A helical minibinder against a putative Flavobacterium toxin

The starting design was a 74-residue minibinder of three helices, laid against a putative toxin from Flavobacterium branchiophilum. All structures and outcomes here came from computed predictions of the interface, and no affinity was measured.

Target: MGMVESVVSSSNEARGAVNLSRTSQNIIRVSKFSEKTLESFKRGNVKEAENIAKNGESKNYRKFDAVDNKTGKSGKYIPDAFKDNVMIEYKHVEKLSLTKQLRYGLEVAKNLQKNPVLRVPQKIVGNLSKPLIESGWDIQY

Starting design: SEEEKEDWEELEYMIQKMAGPAWKEVMKEMREFAKELISDEDVGYSPSEVIQLLKEIFEQLFEEFEKEMEELLQ

The binder's second and third helices covered a largely hydrophobic stretch running from target Val30 through Phe33 to Phe41. Its first helix reached target Ile78, and salt bridges lined the edges. From here on, target residues are identified as such, and all others belong to the binder.

The first mutant was E36R/L37Y, in the second helix, where Glu36 grazed target Arg29 and Leu37 grazed target Asn26 and Arg29. According to the prediction, it bound far worse than the starting design. Tyr37 settled against both target residues, while Arg36 found no lasting partner. A positive charge near target Arg29 may have hurt, but the changes were not separated.

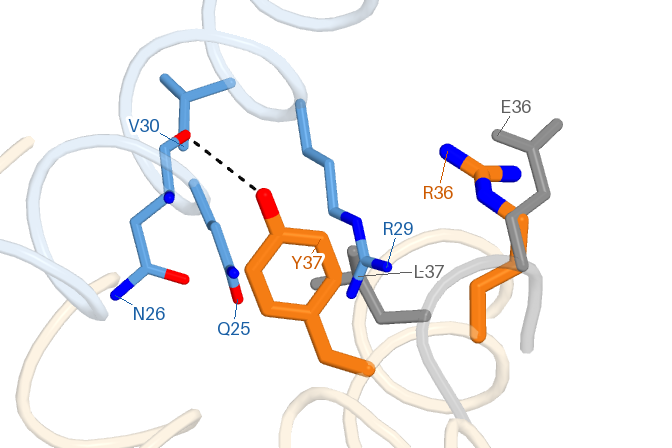
L37Y and E36R near target Asn26 and Arg29, with old side chains gray, new ones orange and target residues blue. Only one of the repeated predictions is pictured each time, with dashes for its possible hydrogen bonds; some don't hold up in repeat predictions, and the text doesn't count them.

I57F/E68Q altered the third helix, where Ile57 rested on target Val30 and Phe33, and Glu68 paired with target Lys42. In the structural model, this greatly decreased binding. Phe57 touched target Phe33 and Ser34, and Gln68 lost the salt bridge. An ill-fitting ring or the missing charge could have been responsible.

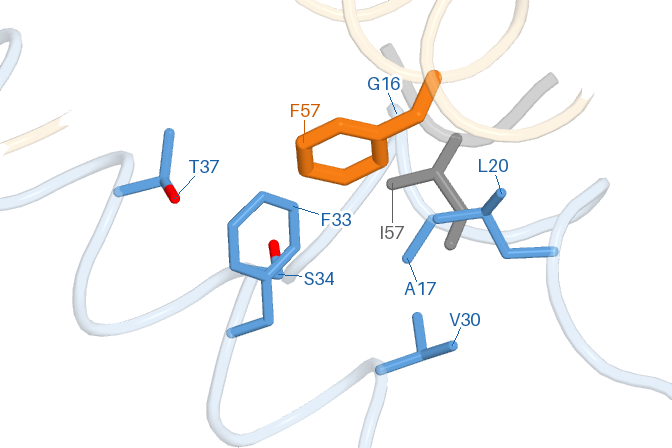
I57F beside target Val30, Phe33 and Ser34.

E64R replaced a third-helix glutamate that only brushed target Met3. It improved predicted binding and became the running best. Arg64 formed a salt bridge with target Glu35, so a positive charge probably suited this acidic spot.

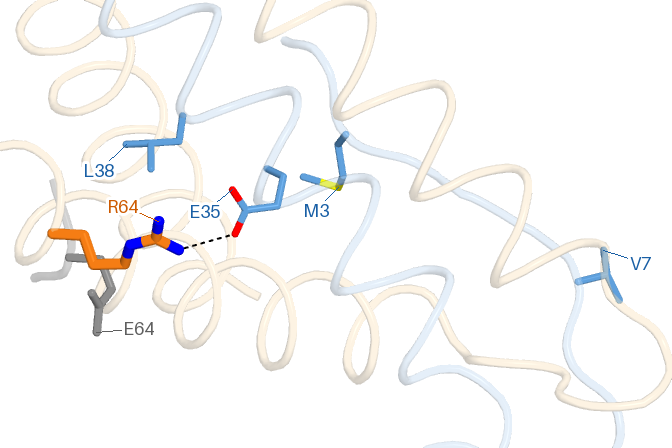
E64R near target Met3, Glu35 and Leu38.

A19V/L61A changed first-helix Ala19, against target Phe41, and third-helix Leu61, against target Ser34 and Thr37. Its computed effect was a large reduction in binding. The binder shifted, with Val19 still on target Phe41 and Ala61 meeting target Thr37, Leu38 and Phe41. Adding bulk at one point and removing it at another may have upset the fit.

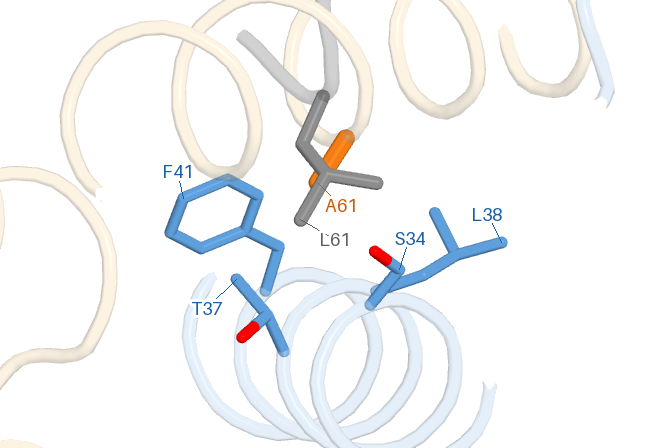
L61A among target Ser34, Thr37, Leu38 and Phe41.

L54G removed a third-helix side chain that leaned on target Phe33. The mutant was predicted to bind worse than the running best. Gly54 kept no steady contact, and likely sacrificed both hydrophobic cover and helix stability.

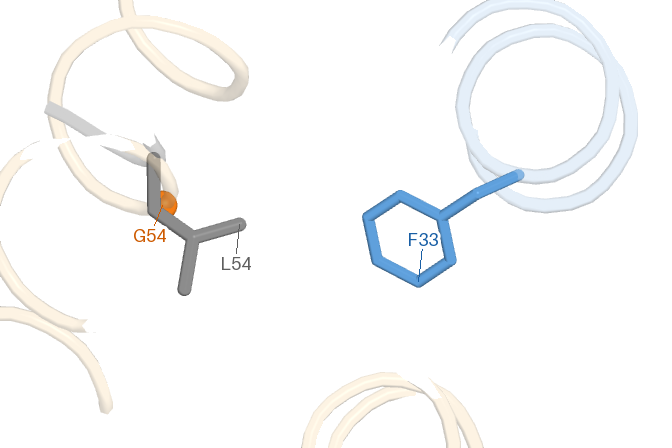
L54G beside target Phe33.

A19V/R64E changed the alanine on target Phe41 and the arginine paired with target Glu35. According to the model, binding fell sharply. Val19 touched target Ser40 and Phe41, and the salt bridge disappeared. Undoing the earlier gain probably explained part of the loss, though valine may have added to it.

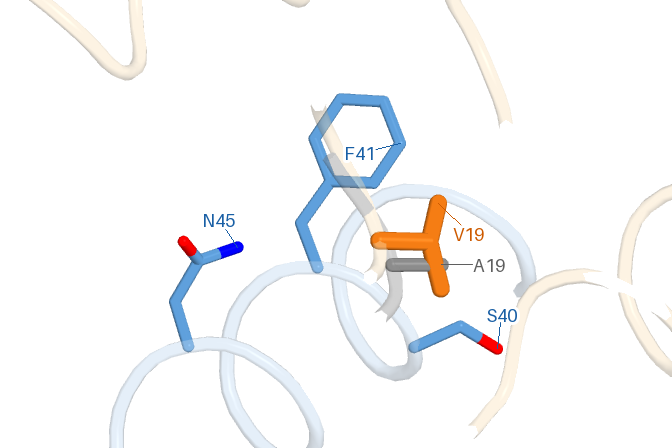
A19V near target Ser40, Phe41 and Asn45.

F62Y/E66K lay in the third helix, where Phe62 contacted target Phe41 and Glu66 contacted target Arg62. It improved predicted binding, and both changes joined Arg64 in the running best. Tyr62 hydrogen-bonded to the backbone of target Tyr61 and lay against target Lys63 and Ile78, while Lys66 rested on target Tyr61. The new hydroxyl plausibly anchored the ring, although either change could have supplied the gain.

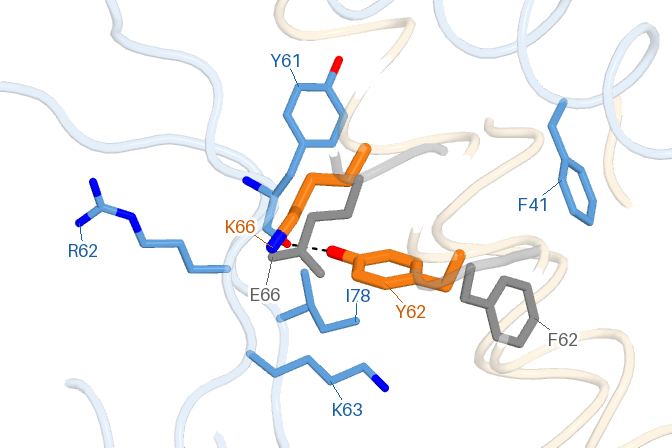
F62Y and E66K with target Phe41, Tyr61, Arg62, Lys63 and Ile78.

E70Q neutralized a glutamate late in the third helix that skimmed target Tyr61. It did essentially nothing to computed binding and was not kept. Gln70 stayed just as peripheral, suggesting that this charge mattered little.

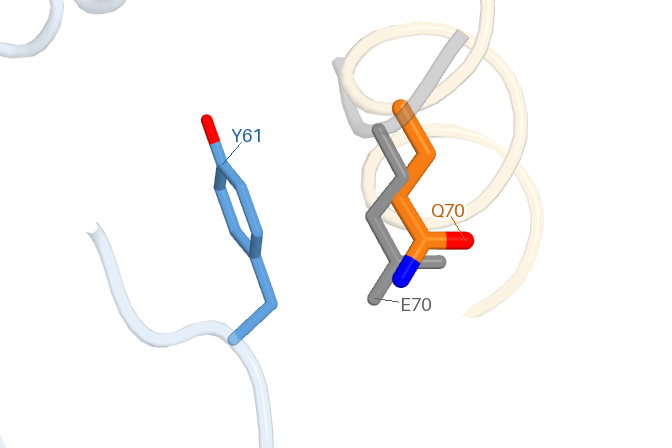
E70Q beside target Tyr61.

G20D/L54M changed a loop glycine lightly touching target Glu48 and His92, along with the leucine on target Phe33. The prediction put it far below the running best. Asp20 sat close to the like charge of target Glu48, and Met54 lost hold of the ring. Repulsion and poorer packing may both have contributed.

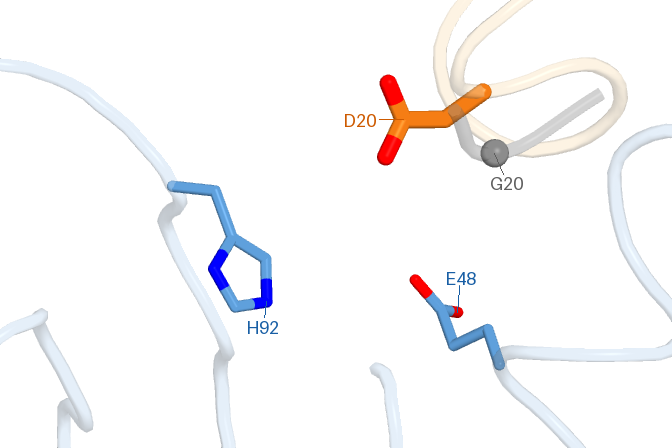
G20D near target Glu48 and His92.

E49I replaced a third-helix glutamate that had paired with target Arg22 at the start but had no stable partner in the running best. Modelled binding was about the same, and the change was dropped. Ile49 also made no lasting contact, so there was apparently little to gain or lose.

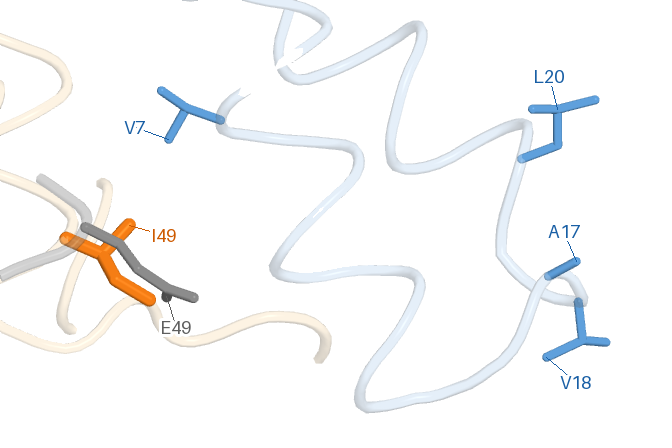
E49I with target Val7, Ala17, Val18 and Leu20.

L54V/Y62S shortened the leucine on target Phe33 and the tyrosine contacting target Tyr61, Lys63 and Ile78. It greatly weakened predicted binding. The binder moved, Val54 fell out of contact, and Ser62 only grazed target Phe41 and Asn45. Both side chains were probably too short to fill their sites.

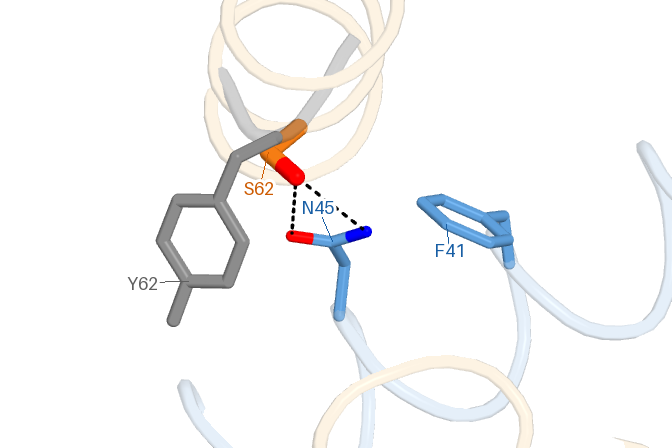
Y62S near target Phe41 and Asn45, with the old binder laid onto the new pose.

V43L/E70I changed two residues in faint contact, the loop's Val43 with target Arg22 and Glu70 with target Tyr61. The computed effect was better binding, and both changes were carried forward. Leu43 nestled against target Arg22, Gln25 and Asn26, and its backbone hydrogen-bonded to that arginine. Ile70 remained marginal. The contacts pointed to leucine's longer reach, though it was never tested alone.

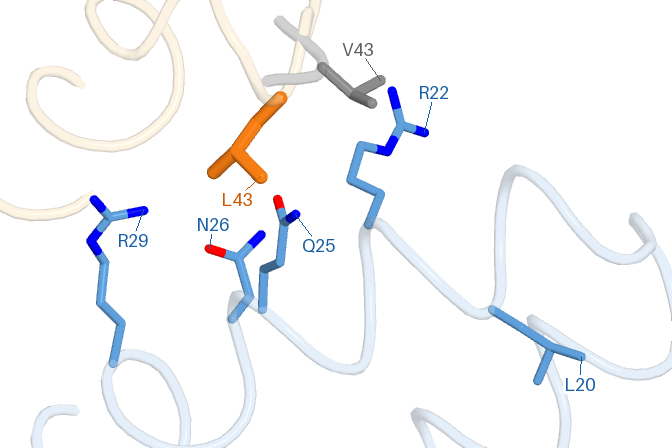
V43L beside target Arg22, Gln25 and Asn26.

A19G/S39N changed the alanine on target Phe41 and a second-helix serine with no regular target contact. This mutant was predicted to bind worse than the running best. Gly19 merely brushed target Phe41, Gly44 and Asn45, and Asn39 remained unengaged, making the lost methyl group the likelier cause.

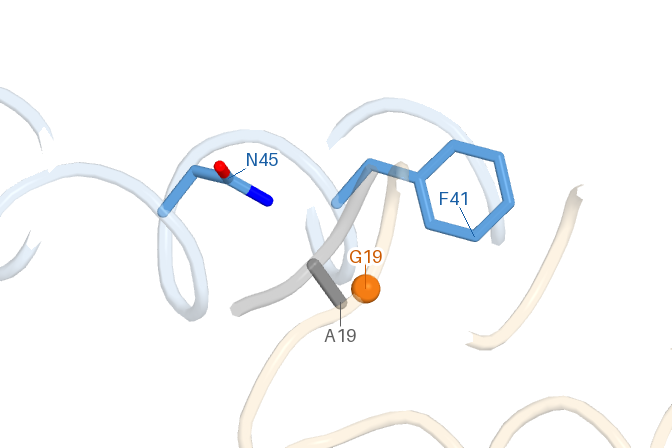
A19G, from the double mutant, near target Phe41 and Asn45.

A19G alone then removed that methyl from beside target Phe41. In the model, it too decreased binding. Contact with the ring again became slight, and the loss did not require S39N. Alanine probably provided both a close fit and support for the helix.

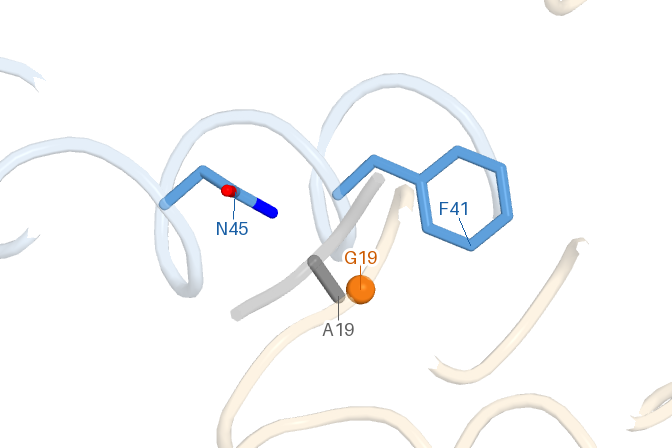
A19G beside target Phe41 and Asn45.

M18Y/L43F replaced first-helix Met18, which touched target Phe41 and made a backbone hydrogen bond to target Asn45, and Leu43, on target Arg22, Gln25 and Asn26. It had essentially no effect on predicted binding and was set aside. Tyr18 contacted target Phe41 and Ile78, and Phe43 contacted target Ser21 and Arg22, but both positions lost their backbone hydrogen bonds. Gains and losses may have cancelled.

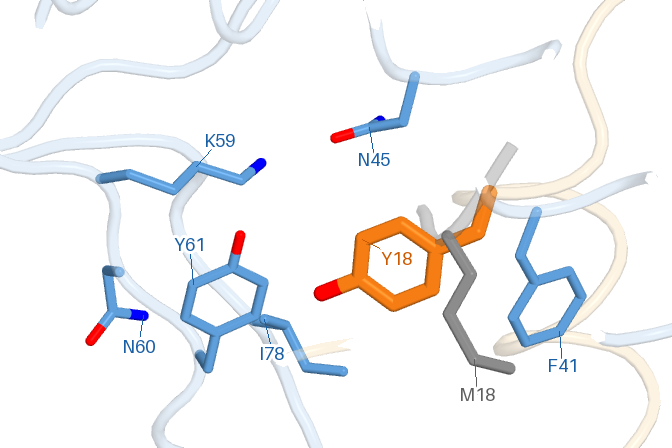
M18Y among target Phe41, Asn45 and Ile78.

K66M changed the lysine lying against target Tyr61. Relative to the running best, its computed effect was to reduce binding. Met66 touched the same ring, so the local contacts did not explain the result. The positive charge may have mattered.

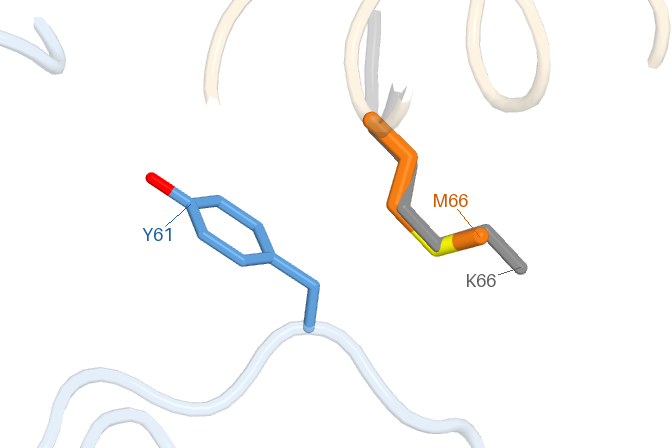
K66M beside target Tyr61.

The best design overall therefore carried V43L/F62Y/E64R/E66K/E70I. It was predicted to bind far better than the start, with a confidently modelled interface.

Final design: SEEEKEDWEELEYMIQKMAGPAWKEVMKEMREFAKELISDEDLGYSPSEVIQLLKEIFEQLYERFKKEMIELLQ

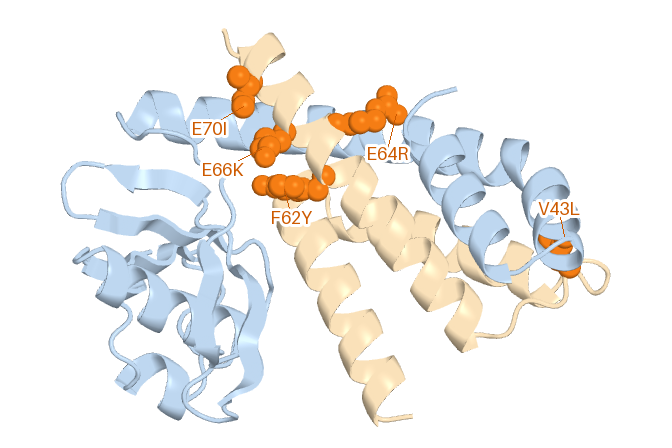
The final complex, with the target pale blue, the binder pale orange and side chains that differ from the start as orange spheres.

The predictions favored a preserved hydrophobic core, with Leu54, Ile57 and Leu61 along the target helix from Val30 to Phe41, and a small alanine at position 19 against target Phe41. Around that core, they favored arginine at 64 facing target Glu35, tyrosine at 62 with lysine at 66 around target Tyr61, and probably leucine at 43 against target Arg22. Positions 49 and 70 tolerated losing their charge.

They argued against glycine at 19 or 54 and methionine at 66. Less certainly, because these changes came in pairs, they also disfavored shrinking 61 or 62, enlarging 19 or 57, and placing like charges near target Arg29 or Glu48.